The binder, an antibody Fv, covers a mixed surface on acylphosphatase from Obtectomera: aromatic and aliphatic side chains on the β-sheet, the neighboring C-terminal loop, and the charged edge of a helix. All structures and binding outcomes here come from a structure prediction model, not from measurement.

Target sequence: MLRLLILTTVANVLRVNSSTTVPITMALKAADFEVFGRVQGVFFRKYTKEQADKLGLRGWCKNTAQGTVLGHMQGPSDKVETMIHWLKTTGSPSSKIDKAEFRNQKDITEYTFENFSILRD

Starting Fv: VH: QVQLVQSGAEVKKPGASVKVSCKASGYDFLYSFLHWVRQAPGQGLEWMGRILPKYGFTKYAPRLQDRVTMTRDTSTSTVYMELSSLRSEDTAVYYCAREVPEGLGYWGQGTTVTVSS VL: DVVMTQSPLSLPVTLGQPASISCKSSQSLVNSGGRTQLNWFQQRPGQSPRRLIYWASNRASGVPDRFSGSGSGTDFTLKISRVEAEDVGVYYCMQSYELPRTFGQGTRLEIK

The predicted pose of the binder on its target:
């Protein structure tokens, strides 16, 4: 069981990489997030997009009627983890983060968004 | 394998509405924008709008936003485009297309909508 | 809105000869990450559009190597090195830099 799972994981990474120039060591991850606190009216979405662009992440973020920032991110696993930390601890300079929740974390084989965008009504 | 399969041709009278479906398979339906583009006979392509199926977030072309509605059914992986108050100039082939990082990478087969009295 | 202008609108070509289609945008299509958000589509008679070129110069999977794209910023070119009978159709450029997405008027390629 363990040997088969390890070989299957390595084989899948190798097969994905054999058709592109993407490095073999690059594993893509997706996550949904929601950030609570004083996070609207403080440029939170702007700084989230700037951080995402710096990390090479794709997806989107949006203000909700409940006063949170909701979003989705896709990218290399280590960059997604860096963003998770940033969303928990940093945010925009004027924000006050009470908590950040993360849902639907999964491995993905391809990006589904052109960039990281701010969704406005 | 990515597929976008659209509903069949429609004939409508001016003032009516039409609802075209696009059933998606072979990709992460919830987390990919699906776009609608139309083409009047002998004319070029016109972007109508897009929807994100996970939450139903939409953005419409300003020229059409008063008449177009895009919805989805996540249980059937299907997106709908409804155009109301039809006019003869709405006669066109209507396409759905999936957004990928490289633009509109996959297109449905098209749905002909004819508006005639 | 970004205006996309194609030329020529009609392009009669002899089989086996090269063809060239120009597309100009009203503003730069280079995003903050340096990616040029310009696509080329082929529409054969009676068919859906098919992506040929993405990011101005990358051939989509399954597209013959006689098709090439070039350009950056606002000026773009699609070339067919040797036109074949199956290349008959209408060619569109499209920008994906912003919403609304906008297309060129189309270039009808015909064998003369």
């Amino acid at each position: 069981m363990l040997r088969l799972l390890i070989l299957t994981t390595v084989a899948n990474v190798l097969r994905v990489n054999s058709s592109t120039t993407v490095p073999i060591t690059m594993a893509l991850k997706a996550a949904d997030f929601e950030v609570f606190g004083r996070v609207q009216g403080v440029f939170f979405r702007k700084y989230t997009k700037e951080q995402a662009d710096k990390l090479g992440l794709r997806g989107w973020c949006k203000n909700t009627a409940q006063g949170t920032v909701l979003g989705h991110m896709q990218g290399p696993s280590d960059k997604v983890e860096t963003m998770i930390h940033w969303l928990k601890t940093t945010g925009s300079p004027s924000s006050k983060i009470d908590k950040a929740e993360f849902r639907n974390q999964k491995d993905i084989t391809e990006y589904t968004f052109e960039n990281f965008s701010i969704l406005r009504d | 394998q990515v597929q976008l399969v659209q509903s069949g041709a429609e004939v409508k009278k001016p003032g009516a509405s039409v609802k075209v479906s696009c059933k998606a398979s072979g990709y992460d339906f919830l987390y990919s924008f699906l776009h609608w583009v139309r083409q009047a006979p002998g004319q070029g392509l016109e972007w109508m709008g897009r929807i994100l199926p996970k939450y139903g977030f939409t953005k419409y072309a300003p020229r059409l936003q008063d008449r177009v509605t895009m919805t989805r059914d996540t249980s059937t992986s299907t997106v709908y485009m409804e155009l109301s108050s039809l006019r003869s100039e709405d006669t066109a082939v209507y396409y759905c297309a999936r957004e990928v990082p490289e633009g509109l990478g996959y297109w449905g087969q098209g749905t002909t909508v004819t508006v005639s009295s | 809105d970004v205006v996309m202008t194609q030329s020529p609108l009609s392009l009669p070509v002899t089989l086996g000869q090269p063809a060239s289609i120009s597309c100009k945008s009203s503003q730069s299509l280079v995003n903050s990450g340096g990616r040029t958000q310009l696509n080329w589509f082929q529409q054969r008679p009676g068919q859906s559009p098919r992506r040929l070129i993405y990011w101005a110069s990358n051939r989509a999977s399954g597209v013959p190597d006689r098709f090439s794209g070039s350009g950056s910023g606002t000026d773009f070119t699609l070339k067919i090195s040797r036109v074949e009978a199956e290349d008959v159709g209408v060619y569109y450029c499209m920008q994906s830099y912003e919403l609304p997405r906008t297309f060129g008027q189309g270039t009808r390629l015909e064998i003369k």

Binder residues carry H: (heavy) or L: (light), and target residues have no prefix. Numbering runs sequentially along each chain.

At the start, H:Tyr31, H:Phe33, H:Leu52, H:Tyr55 and H:Phe57 cover a patch around Trp60, Phe113 and Leu119. Nearby, H:Glu99, L:Ser96 and L:Arg101 meet Glu114. Each variant is built on the best design so far and compared with it.

## Variant 1: H:F57Y

H:F57Y is predicted to leave binding about the same and is not kept. In this CDR-H2 position either ring lies against Trp60, Lys62 and Leu119, so the hydroxyl seems to add little. Elsewhere, L:Ser32 reaches the helix, while H:Asp28 loses its salt bridge to Lys106 and H:Tyr31 loses contact with Asp32 and Phe113.

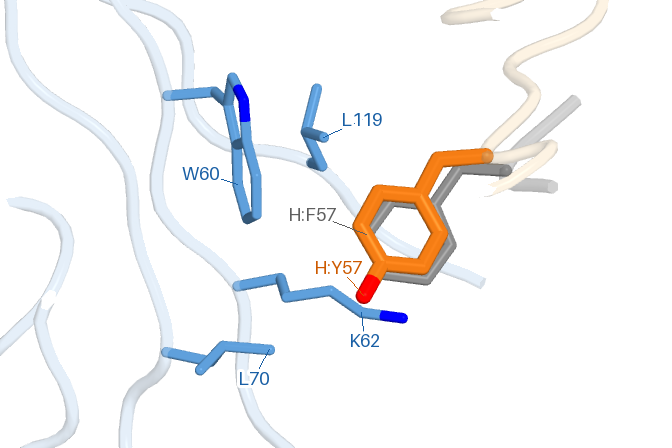
H:F57Y beside Trp60, Lys62 and Leu119, with the old side chain in gray, the new one in orange and target residues in blue. These views use one predicted model apiece and draw its polar contacts as dashes; the text counts only contacts that most of the models share.

## Variant 2: H:Y31K

H:Y31K is predicted to weaken binding sharply and is dropped. The CDR-H1 tyrosine hydrogen-bonds to Asp32 and rests against His72 and Phe113, while its backbone bonds to Thr112. The model cannot place the lysine variant reliably, so its contacts are unknown. Possibly a charge is costly to bury beside those rings, even with Asp32 nearby.

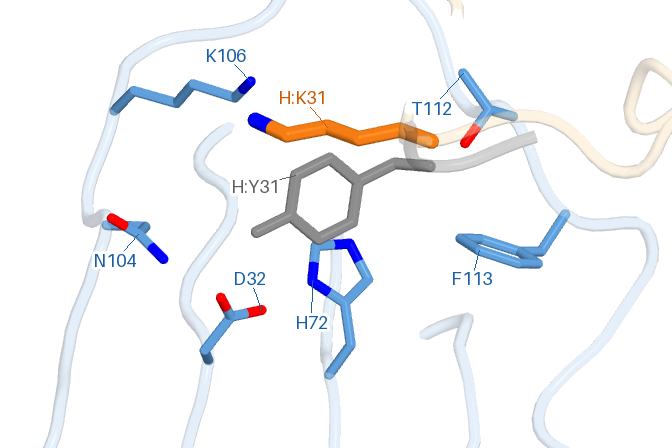
H:Y31K laid onto the earlier design's pose, near Asp32, His72 and Phe113.

## Variant 3: H:Y31L

With H:Y31L the design is about as likely to bind, by the model, and tyrosine stays. Leucine keeps the backbone bond to Thr112 but gives up Asp32, His72 and Phe113, while H:Lys54 gains a salt bridge to Asp32. The ring thus looks dispensable, which suggests that lysine's problem is its charge.

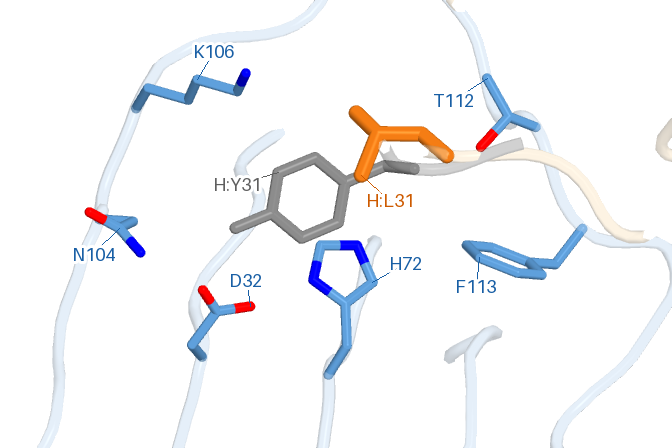
H:Y31L with Asp32, His72, Thr112 and Phe113.

## Variant 4: H:L30T + H:F57Y + H:P101A

H:L30T + H:F57Y + H:P101A underperforms badly in silico and is discarded. Beforehand, H:Leu30 has no stable target contact, H:Phe57 sits by Trp60, and H:Pro101 in CDR-H3 leans on Arg58 and Tyr111. No dependable complex emerges afterward. Since H:F57Y is tolerated alone, losing the proline's contacts or rigidity is a plausible cause, but H:L30T or the combination could also be responsible.

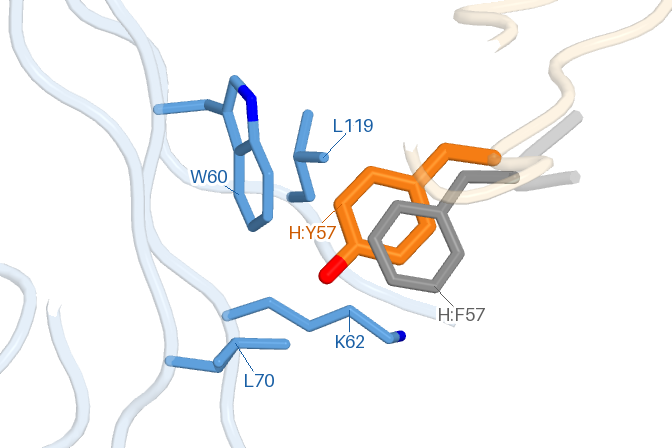
H:F57Y, with the variant laid onto the earlier design's pose, near Trp60, Lys62 and Leu119.

## Variant 5: H:Y31F + H:R98F + H:G103D

By the model, H:Y31F + H:R98F + H:G103D is far less likely to bind, so the starting design stands. The mutations remove the hydroxyl that bonds to Asp32, eliminate the H:Arg98 salt bridge to Glu110, and put an acid where glycine grazes Glu114. Any of these could hurt, and the predicted pose is too uncertain to separate them.

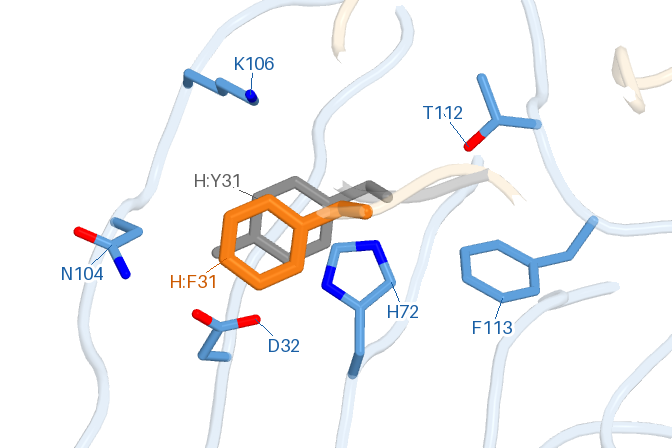
H:Y31F near Asp32, His72 and Phe113.

## Variant 6: H:K54L

H:K54L performs about equally in silico and is not adopted. This CDR-H2 lysine only brushes Asp32, and leucine finds no lasting partner, as befits a peripheral position. The salt bridge from H:Asp28 to Lys106 again disappears without evident cost.

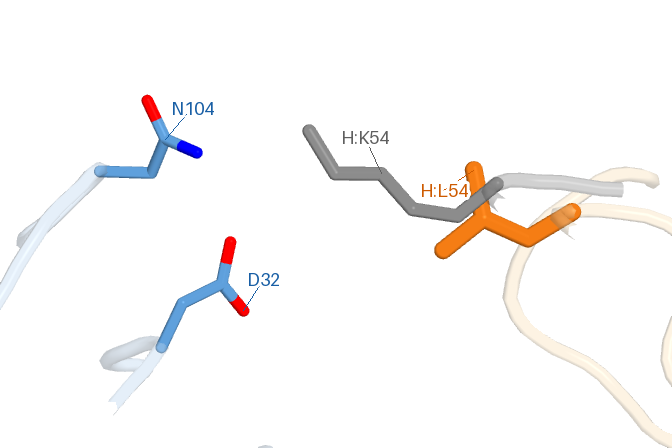
H:K54L beside Asp32 and Asn104.

## Variant 7: L:Q37Y

L:Q37Y is predicted to strengthen binding and becomes the best design so far. The CDR-L1 glutamine hardly reaches Glu114, whereas tyrosine lies against Glu114 and Asn115. The broad ring probably fills space along the target's loop, outweighing a lost contact between H:Tyr55 and Leu70.

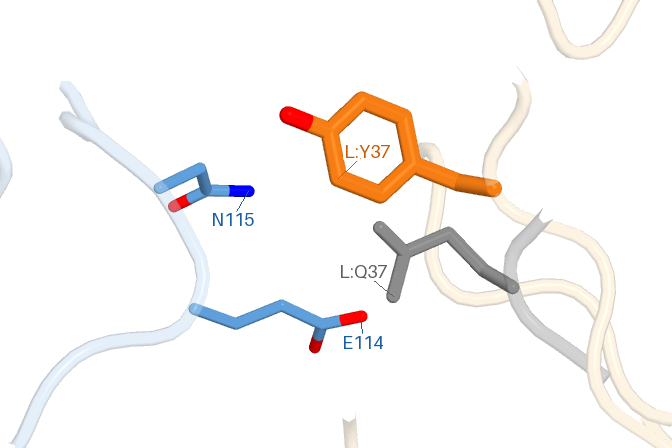
L:Q37Y with Glu114 and Asn115.

## Variant 8: H:Y55H

H:Y55H leaves predicted binding essentially unchanged, so tyrosine remains. Either residue rests on Trp60 from CDR-H2, and the smaller, more polar ring apparently covers it well enough.

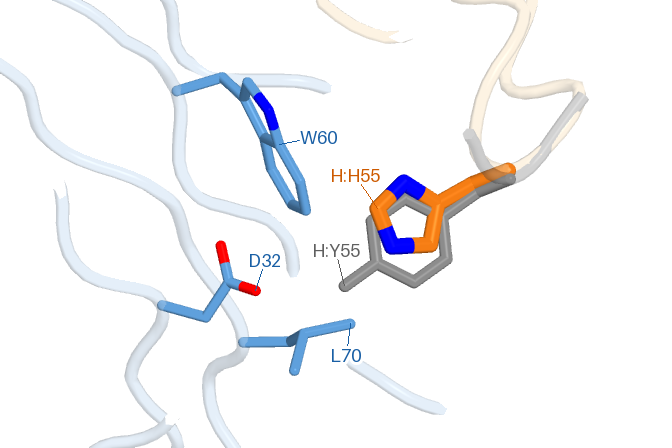
H:Y55H near Asp32, Trp60 and Leu70.

## Variant 9: H:E99L

H:E99L outperforms the best design so far by a wide margin in silico and is carried forward. The CDR-H3 glutamate hydrogen-bonds to the backbone of Glu114, but also holds its negative charge close to that residue's carboxylate. Leucine only skims Glu114, so relief of repulsion is a likelier explanation than packing by leucine itself.

The neighbors adjust too. H:Ser32 now bonds to the Thr112 backbone and H:Val100 settles onto Thr112 and Phe113, although H:Pro101 leaves Tyr111 and L:Tyr37 leaves Glu114.

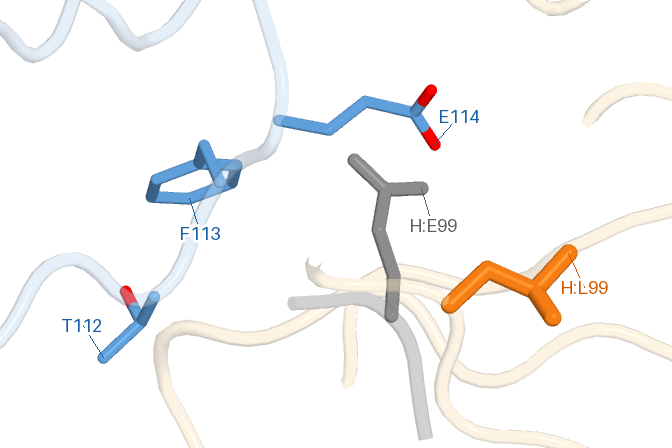
H:E99L beside Thr112, Phe113 and Glu114.

## Variant 10: H:Y55M + L:N31Y + L:G33N

H:Y55M + L:N31Y + L:G33N is about as likely to bind, by the model, and is set aside. Methionine preserves the Trp60 contact. In CDR-L1, L:Tyr31 trades Asp53 for hydrogen bonds to Lys49, Asn115 and the Phe116 backbone, while L:Asn33 takes over at Asp53. However, H:Ser32 loses its bond to Thr112, H:Arg50 its bond to Ser117, and H:Val100 its contact with Phe113. The gains and losses may simply cancel.

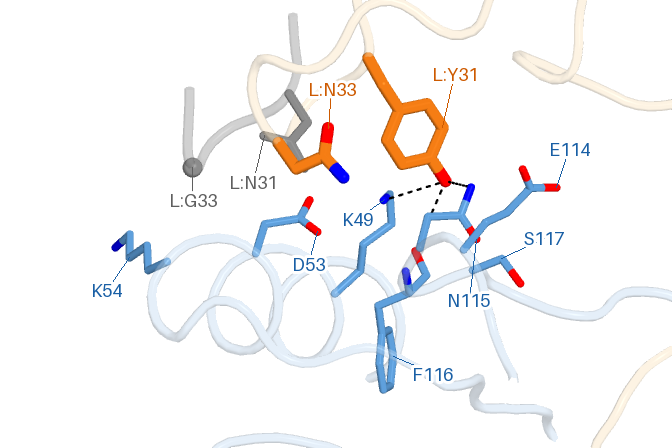
L:N31Y + L:G33N with Lys49, Asp53, Asn115 and Phe116.

## Variant 11: H:Y31K + H:S32N + L:S96G

H:Y31K + H:S32N + L:S96G is predicted to weaken binding and is rejected. Lysine retains the backbone bond to Thr112 but no longer covers His72 or Phe113. H:Asn32 touches Thr112 without serine's hydrogen bond, and glycine removes the CDR-L3 hydroxyl that bonds to Glu114, though H:His35 gains a bond there. The result fits the earlier trouble with lysine, but each mutation may contribute.

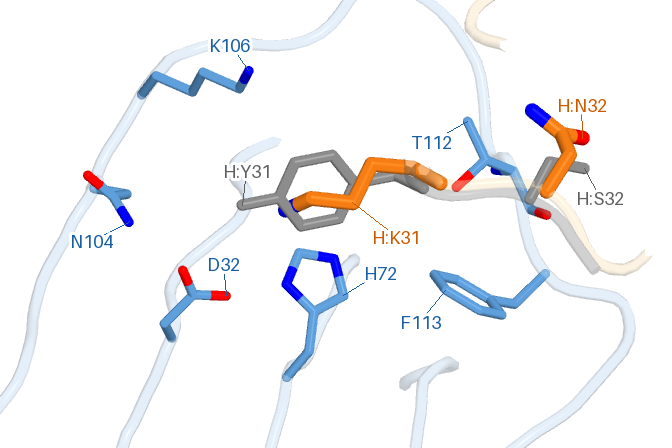
H:Y31K + H:S32N near His72, Thr112 and Phe113.

## Variant 12: H:Y31Q + H:K54L + H:F57Y

H:Y31Q + H:K54L + H:F57Y is more likely to bind, by the model, and becomes the best design so far. Glutamine keeps tyrosine's contacts with His72, Phe113 and Thr112 and adds hydrogen bonds to Trp60 and His72. H:Leu54 lightly touches Trp60. H:Tyr57 shifts away from Trp60 and Lys62 to lie along Leu119 and Arg120, bonding to the latter's backbone.

H:K54L and H:F57Y each change little alone, which makes glutamine a tempting explanation. Those comparisons use the starting design, however, so the credit belongs to the set.

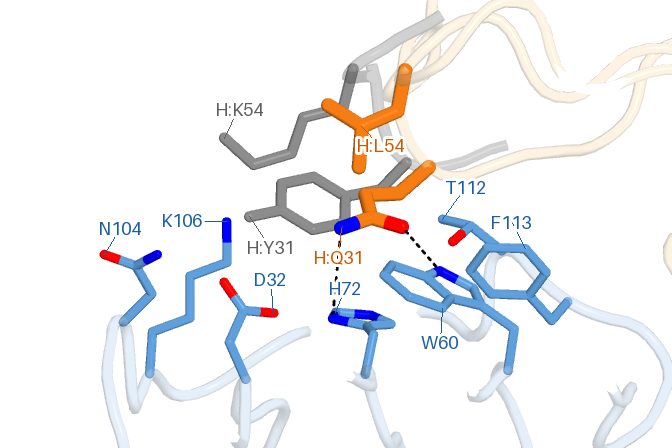
H:Y31Q + H:K54L with Asp32, Trp60, His72 and Phe113.

## Variant 13: H:Q31E

H:Q31E underperforms in silico, and glutamine stays. Glutamate has nearly the same shape and still contacts Thr112 and Phe113, but it loses the hydrogen bonds to Trp60 and His72 and brings a negative charge close to Asp32. Repulsion and the missing bonds probably both matter.

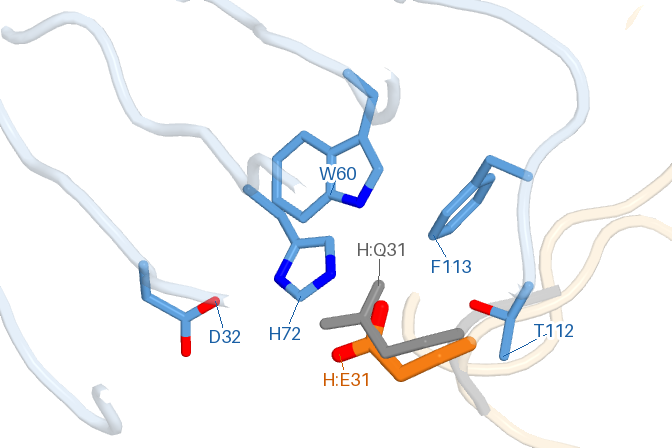
H:Q31E beside Asp32, Trp60, His72 and Phe113.

## Variant 14: H:R98V

H:R98V is predicted to make little difference to binding and is not retained. By this stage the CDR-H3 arginine has no salt bridge to Glu110 and merely skirts that part of the loop. Valine makes no persistent contact. H:Val100, H:Pro101 and H:Leu104 pick up Tyr111, Arg58 and Glu110 respectively, with no net benefit.

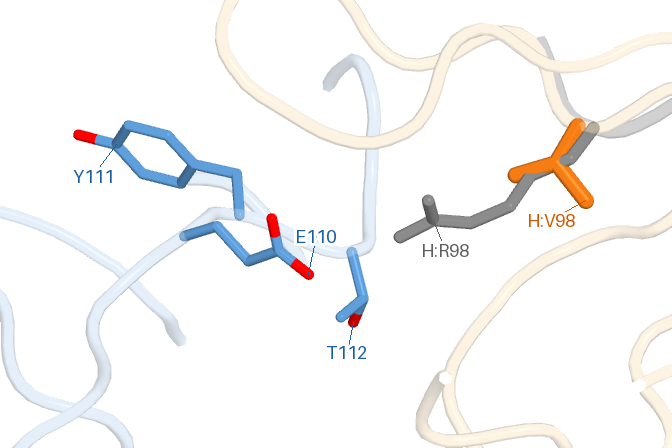
H:R98V near Glu110, Tyr111 and Thr112.

## The final design and its lessons

The overall best is variant 12, which carries H:Y31Q + H:K54L + H:F57Y + H:E99L + L:Q37Y. It far outperforms the starting design in silico, and its interface is predicted with confidence.

Final Fv: VH: QVQLVQSGAEVKKPGASVKVSCKASGYDFLQSFLHWVRQAPGQGLEWMGRILPLYGYTKYAPRLQDRVTMTRDTSTSTVYMELSSLRSEDTAVYYCARLVPEGLGYWGQGTTVTVSS VL: DVVMTQSPLSLPVTLGQPASISCKSSQSLVNSGGRTYLNWFQQRPGQSPRRLIYWASNRASGVPDRFSGSGSGTDFTLKISRVEAEDVGVYYCMQSYELPRTFGQGTRLEIK

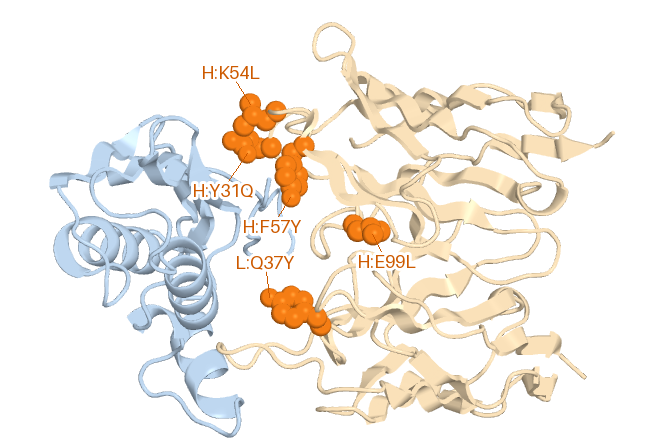
The whole final complex, with the target in pale blue, the binder in pale orange and side chains that differ from the start as orange spheres.

The predictions favor hydrophobic and aromatic cover over Trp60, Phe113 and Leu119, supplied by H:Phe33, H:Leu52, H:Tyr55, H:Tyr57 and H:Val100. There is some latitude here, since histidine also serves at H:55 and phenylalanine at H:57 in earlier designs. At H:31 they favor an uncharged residue, with the best design using an amide that bonds to Trp60 and His72.

Along the C-terminal loop, they favor leucine over glutamate at H:99 and a tyrosine ring at L:37 against Asn115. The best design also meets Glu114 with the hydroxyl of L:Ser96 and the positive charge of L:Arg101, and holds Thr112 through H:Ser32 and the H:Gln31 backbone.

By the model, the things to avoid are an acid beside Glu114 and either charge at H:31. Changes at the peripheral H:54 and H:98 bring little alone, and extra contacts toward the helix show no benefit when others along the loop are lost.